The target is a putative transcriptional regulator of the AsnC family.

Target sequence: MAADGLDEIDYGILHLLQQNARATTPVDMAEQLPVTDTTIRNRIERLEDDGIIEGYVPIIDYEKAGFPIRLQFSCTAATEDRQEVAERALELPQIVKVDEMLSARENIQALAVANNTEEVNEITSRLDDLPLTIERERLLRKTRGRPFDSFAGDVVEEHRPGDRQE

Starting minibinder: SNKYSNYTPEEKLENLKEQLQELEELAGEYPVDLIKAMMEQAGERYSRQADQKATLILEQDGDSLKVVEIIIEDQ

Folding the sequences together gives this model.
């Protein structure tokens, strides 16, 4: 169950981590938030323990990493099995993301990366072995994304030292 | 047949045709063996899910790949 009691400091931490979690320390955050770095460390630990922060991973351009084929599979699983089937799909080699949709049709969307046609055939076969129907597969040309940017703009901007940008 | 899909046989055939058309449009941008494999997988998937078999007649001209005919037969 998600906590409804995240405060402005918690949201400020999420905002700053989403900018660059690898390079942003609690000391850095304390320069932009009205709390100490010790408080920030404790808040981050709680956010992690509560599952609000699920982890830290690099965002990778798979094409540049040597996997130029990206496929999106649109699949249908029975409603009662959808969660289990989605979890099993995510465990398959080369599947990097699975979305569950609130729908009777095409309620599992799986994203795969592949190096060549043989790998495409292999992941398609493994996915086909699950209790689902592959309805469609599409080559994915490009993904664009950015972090959610409305967590805590006000609290972070109000605390920035001496800089009013035009 | 596949008990997990909610699409009718007519909708499944339309989905196959749409996929094949999309793959034809990508010919030349991707290796032809990949496009052909995806077309054949789509036809085989249709055949497993329907009471009908789809046989694809494909024509390759260099990097171009075209679906000349889709033959539908009862199974």
């Amino acid at each position: 169950m998600a906590a409804d009691g995240l405060d402005e400091i918690d949201y400020g931490i999420l905002h700053l981590l989403q900018q660059n979690a690898r390079a942003t320390t609690p000391v850095d955050m304390a320069e932009q938030l009205p709390v100490t770095d010790t408080t920030i460390r404790n808040r981050i630990e709680r956010l992690e323990d509560d599952g609000i922060i699920e982890g830290y991973v690099p965002i990778i351009d798979y094409e540049k990493a040597g996997f130029p084929i990206r496929l999106q599979f649109s699949c249908t699983a029975a409603t009662e099995d959808r969660q289990e089937v989605a979890e099993r799909a995510l465990e398959l080699p080369q599947i990097v993301k699975v979305d569950e949709m609130l729908s009777a049709r095409e309620n599992i969307q799986a994203l795969a990366v592949a190096n060549n046609t043989e790998e495409v055939n292999e992941i398609t076969s493994r996915l086909d072995d699950l209790p689902l129907t592959i309805e469609r597969e599409r080559l994915l040309r490009k993904t664009r994304g950015r972090p959610f940017d409305s967590f805590a703009g006000d609290v972070v901007e109000e605390h920035r030292p001496g800089d009013r940008q035009e | 047949s596949n008990k997990y899909s909610n699409y009718t046989p007519e909708e499944k055939l339309e989905n196959l045709k749409e996929q094949l058309q999309e793959l034809e449009e990508l010919a030349g941008e991707y290796p032809v063996d990949l496009i052909k494999a995806m077309m054949e997988q789509a036809g085989e998937r249709y055949s497993r899910q329907a009471d009908q078999k789809a046989t694809l007649i494909l024509e390759q001209d260099g990097d171009s790949l075209k679906v000349v005919e889709i033959i539908i037969e009862d199974q």

Every structure and outcome here comes from computed predictions of the interface, not from measurement.

The first step puts serine in place of the binder's Tyr30 and tyrosine in place of Leu34. The design ranks far lower, with no reliable bound arrangement. Loop residue Tyr30 had rested against target Leu139, and Leu34, in helix 2, against target Ile69, Thr117 and Val120. Serine may cover too little of this largely hydrophobic surface, while tyrosine may crowd it. The starting sequence remains the working design.

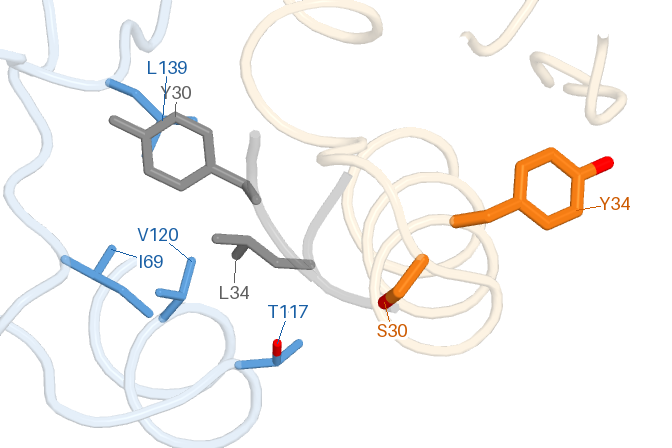
Ser30 and Tyr34 overlaid on the earlier pose, with old side chains gray, new ones orange, and target Ile69, Thr117, Val120 and Leu139 blue. Each close-up shows one of several predicted models, with close polar atoms joined by dashes; the text follows the consensus of the predictions, so the two can differ.

Next come aspartate in place of Asn6 and arginine in place of Met38. Predicted affinity rises, and both edits are kept. In the binder's opening loop, Asp6 trades hydrogen bonds for a salt bridge with target Arg105. In helix 2, methionine had touched target Leu71 and Leu139; arginine instead lies against Val120, hydrogen-bonds to Asn121 and pairs with Glu137. Either new charge pair could account for the gain.

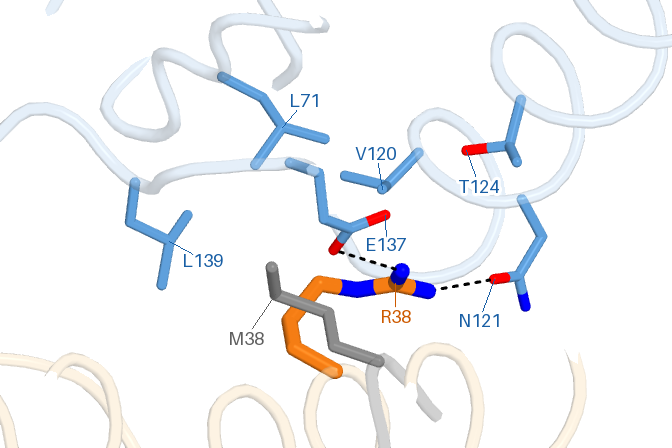
Arginine in place of Met38, among target Leu71, Val120, Asn121, Glu137 and Leu139.

With histidine in place of Tyr4 and asparagine in place of Gln41, the modelled interface deteriorates sharply. His4 keeps a backbone hydrogen bond to target Thr133 but leaves Pro131 and Leu132 for Ala78. Binder position 41 only grazes the target either way, so the lost tyrosine packing is the likelier cause.

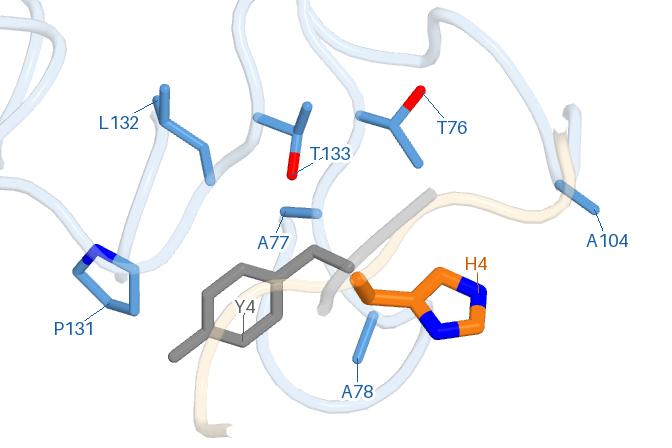
Histidine in place of Tyr4, near target Ala78, Pro131, Leu132 and Thr133.

Serine in place of Glu11 and glycine in place of Glu22 make a poorer predicted binder. These helix 1 glutamates had formed salt bridges with target Arg105 and Arg138, respectively, and neither replacement holds a lasting contact. Glycine may also loosen the helix.

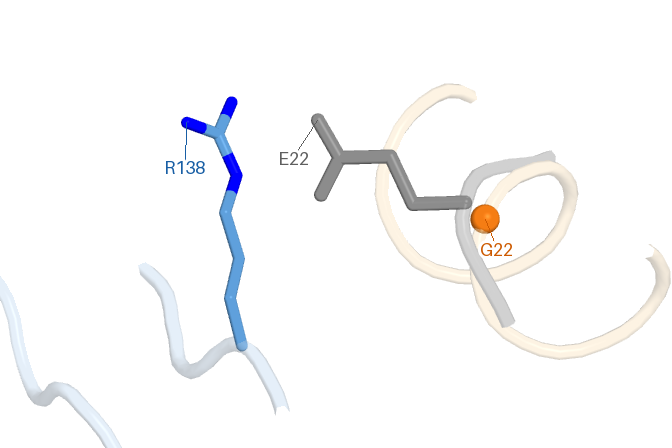
Glycine in place of Glu22, with target Arg138.

The next step combines asparagine in place of both Tyr7 and Glu18 with phenylalanine in place of Leu23. Predicted affinity falls steeply. Asn7 hydrogen-bonds to target Arg105 and Glu135 but gives up the ring's packing against them and Glu106. Binder Asn18 loses the salt bridge to target Arg136. Phe23 gains contact with target Glu137 and Leu139, apparently too little to compensate.

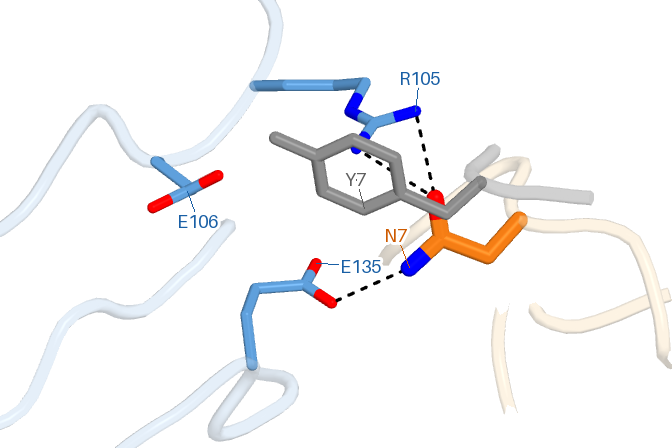
Asparagine in place of Tyr7, beside target Arg105, Glu106 and Glu135.

A variant with tyrosine in place of Glu18 and lysine in place of both Leu23 and Gln41 ranks lower. Lys41 settles against target Thr124, while Lys23 only brushes the target. Tyr18 cannot keep the salt bridge to target Arg136, and binder Asn15 loses its hydrogen bond to that arginine, which together may explain the decline.

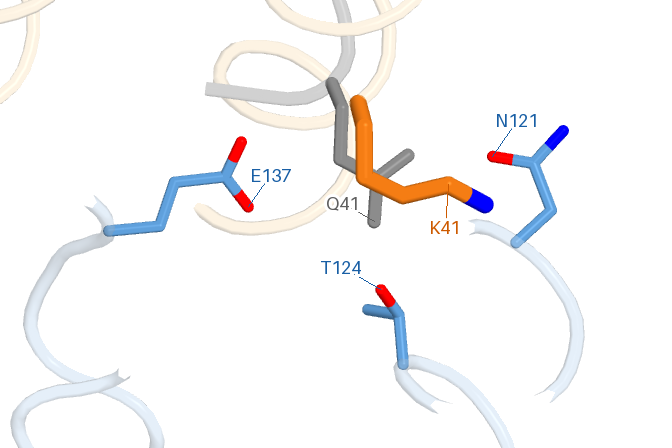
Lysine in place of Gln41, near target Asn121, Thr124 and Glu137.

Threonine in place of Glu11, proline in place of Leu23 and lysine in place of Arg45 follow. The design ranks far lower and cannot be placed on the target with confidence. Glu11 had paired with target Arg105, and Arg45 with target Glu137. Proline, lacking a backbone amide hydrogen, may also break helix 1, but these effects cannot be separated.

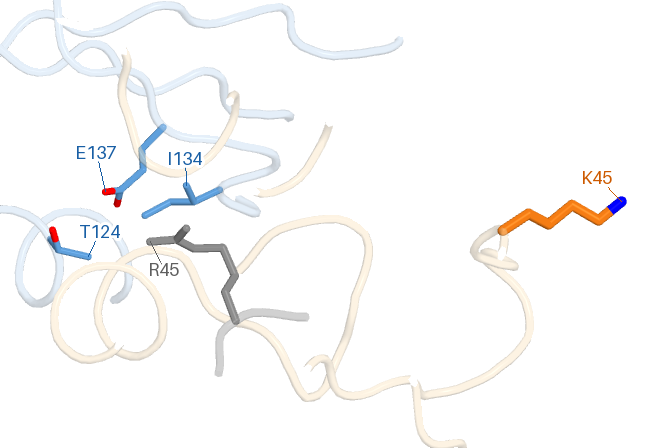
Lysine in place of Arg45, overlaid on the earlier pose beside target Thr124, Ile134 and Glu137.

With asparagine in place of Ser1 and phenylalanine in place of Tyr30, the modelled interface improves. At the binder's tip, Asn1 keeps the backbone bond to target Thr133 and adds hydrogen bonds to the backbone of Leu130 and Leu132. Phe30, lacking a hydroxyl, exchanges a hydrogen bond to the backbone of target Leu140 for packing against Leu139, plausibly a good partner for a nonpolar ring. Both edits join the working design.

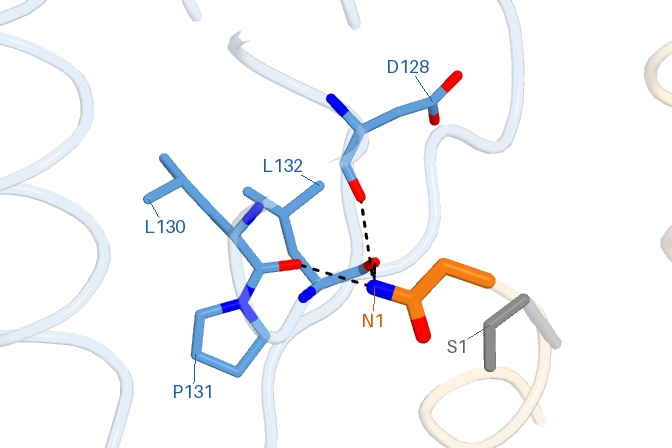
Asparagine in place of Ser1, near target Asp128, Leu130, Pro131 and Leu132.

Another step introduces asparagine in place of Ala37, lysine in place of Glu44 and glycine in place of Asp51. The result is a better predicted binder, and all three are carried forward. In helix 2, Asn37 rests against target Thr117, which alanine scarcely reached, and binder Arg38 gains a hydrogen bond to target Thr124. Binder positions 44 and 51 make no persistent target contact before or after, so contacts cannot explain any share they have.

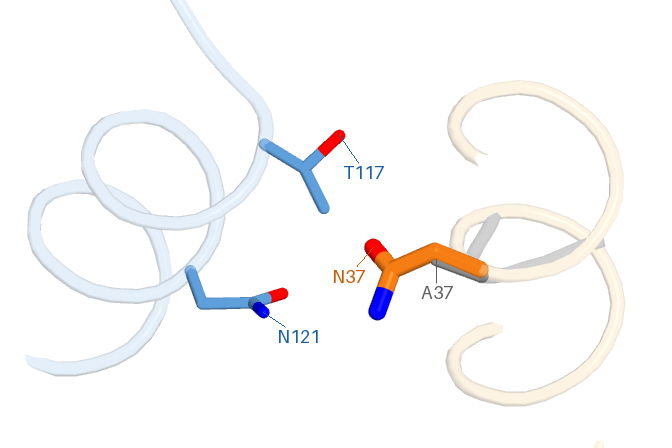
Asparagine in place of Ala37, beside target Thr117 and Asn121.

Aspartate in place of Ser5, together with lysine in place of Gln41, lowers predicted affinity. Ser5 had hydrogen-bonded to target Glu135; aspartate brings a negative charge close to that carboxylate, probably repelling it. Neighbouring binder Tyr4 also loses its backbone bond to target Thr133, while Lys41 stays at the margin.

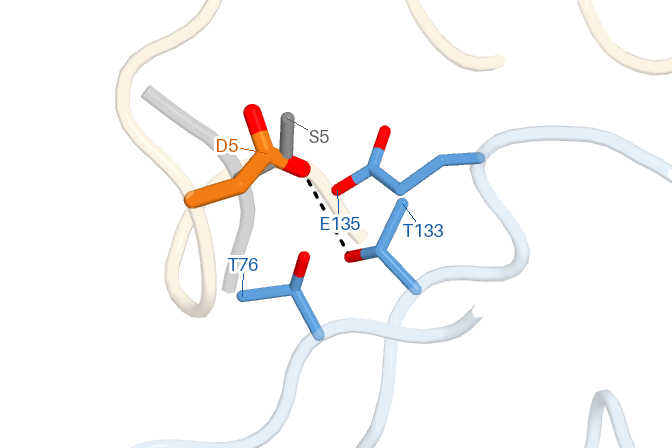
Aspartate in place of Ser5, near target Thr76, Thr133 and Glu135.

Given methionine in place of Tyr4 and tyrosine in place of Arg45, the design ranks lower. Met4 leaves target Pro131 and Leu132 for Thr76, Ala77 and Ala78, echoing the shift with histidine. In helix 2, Tyr45 still touches target Ile134 but offers Glu137 a hydrogen bond instead of a salt bridge. Either change could be costly.

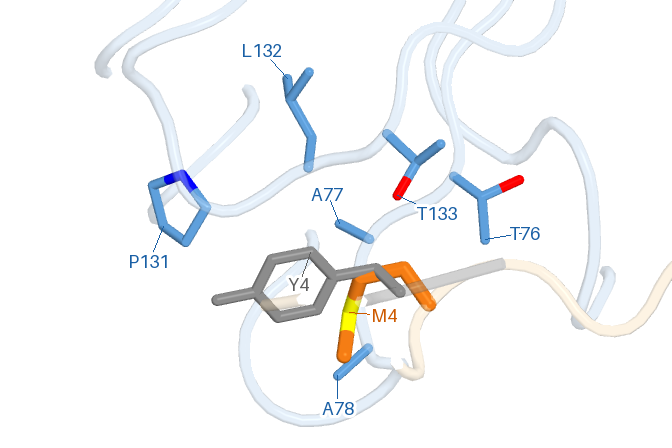
Methionine in place of Tyr4, with target Thr76 to Ala78 and Pro131 to Thr133.

Next are histidine in place of Leu23, phenylalanine in place of Tyr46 and threonine in place of Asp61. This variant ranks far lower, and no dependable complex emerges. The original residues, in helix 1, helix 2 and a strand, had no stable hold on the target, so contacts leave the result unexplained. The binder's own fold may be disturbed.

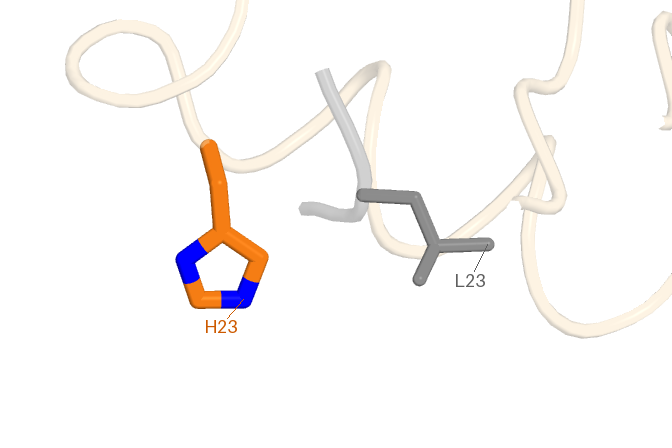
Histidine in place of Leu23, overlaid on the earlier pose.

With tyrosine in place of Glu18, arginine in place of Glu29 and methionine in place of Leu34, the modelled interface deteriorates. Tyr18 again forfeits the bridge to target Arg136, and loop residue Arg29 sets a positive charge beside target Arg141, glutamate's former partner. Met34 keeps target Ile69 but swaps Thr117 for Leu139. The charge changes seem the likelier burden.

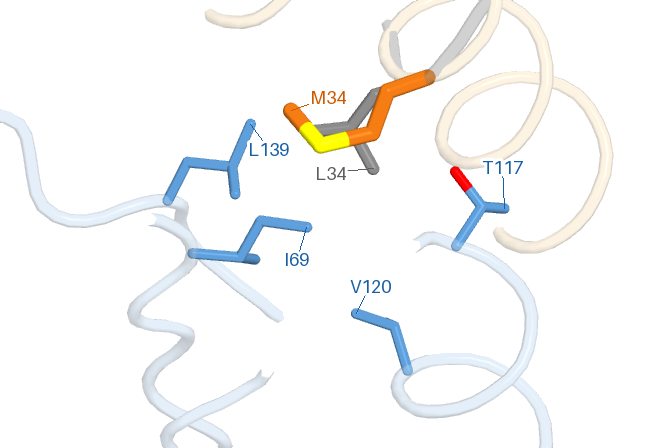
Methionine in place of Leu34, among target Ile69, Thr117, Val120 and Leu139.

Isoleucine in place of Leu26, tyrosine in place of Phe30 and glutamate in place of Gln49 give a poorer predicted binder. Ile26, in helix 1, retains target Leu139 but loses Arg141, while Tyr30 regains its bond to target Leu140. Glu49, in helix 2, drops a hydrogen bond to the backbone of target Ile134 and sits near Glu135, suggesting repulsion once more.

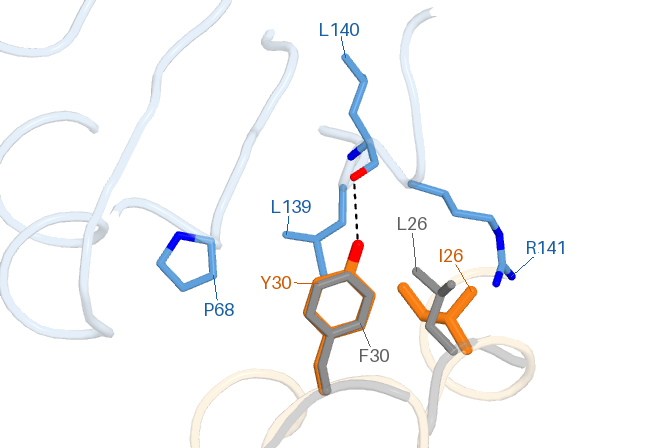
Tyrosine in place of Phe30 and isoleucine in place of Leu26, near target Pro68, Leu139, Leu140 and Arg141.

A further step puts arginine in place of Ser5 and aspartate in place of both Tyr7 and Glu22. Predicted affinity falls sharply. Arg5 loses serine's hydrogen bond to target Glu135. Asp7 pairs with target Arg105 but sacrifices the ring's packing and approaches the like-charged Glu135. The shorter Asp22 no longer bridges to target Arg138, and binder Tyr4 slips off target Pro131 and Leu132. These losses probably add up.

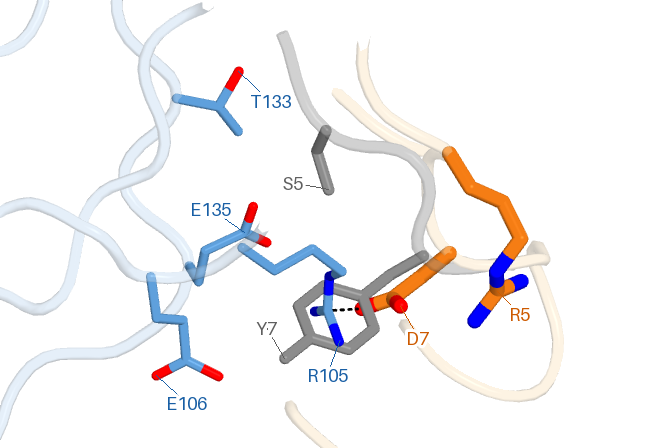
Aspartate in place of Tyr7 and arginine in place of Ser5, beside target Arg105, Glu106, Thr133 and Glu135.

The best design overall carries Asn1, Asp6, Phe30, Asn37, Arg38, Lys44 and Gly51. It ranks far higher than the start, and its interface is confidently predicted.

Final sequence: NNKYSDYTPEEKLENLKEQLQELEELAGEFPVDLIKNRMEQAGKRYSRQAGQKATLILEQDGDSLKVVEIIIEDQ

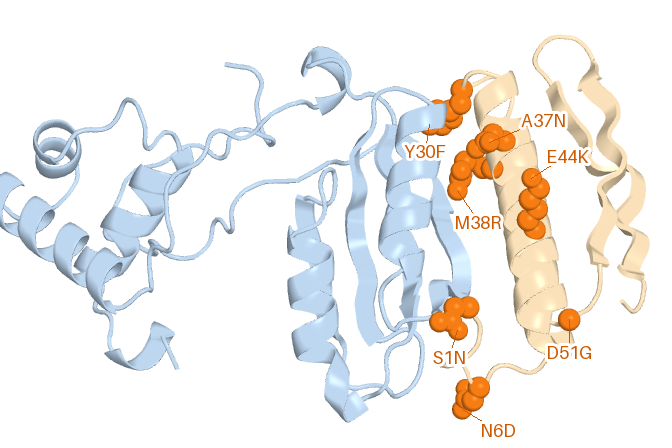
The whole final complex, with the target pale blue, the binder pale orange and side chains differing from the start as orange spheres.

The predictions favor a binder that matches this target's charges, although no edit is tested alone. They favor acids at binder positions 6 and 11 for target Arg105, and glutamates at 18, 22 and 29 for target Arg136, Arg138 and Arg141. Binder arginines at 38 and 45 meet target Glu137, and another at 48 meets target Asp128.

For packing, the preferred binder has Tyr4 on target Pro131 and Leu132, Tyr7 across target Arg105, Glu106 and Glu135, nonpolar Leu26 and Phe30 around target Leu139, and Leu34 on target Ile69. Neutral polar side chains suit binder positions 1, 5, 37 and 49. The predictions argue against replacing Tyr4 or Tyr7, shortening or neutralizing the bridging glutamates, and placing like charges beside target Glu135 or Arg141. They also favor keeping binder Leu23: despite its scant target contact, every variant that changes it ranks lower.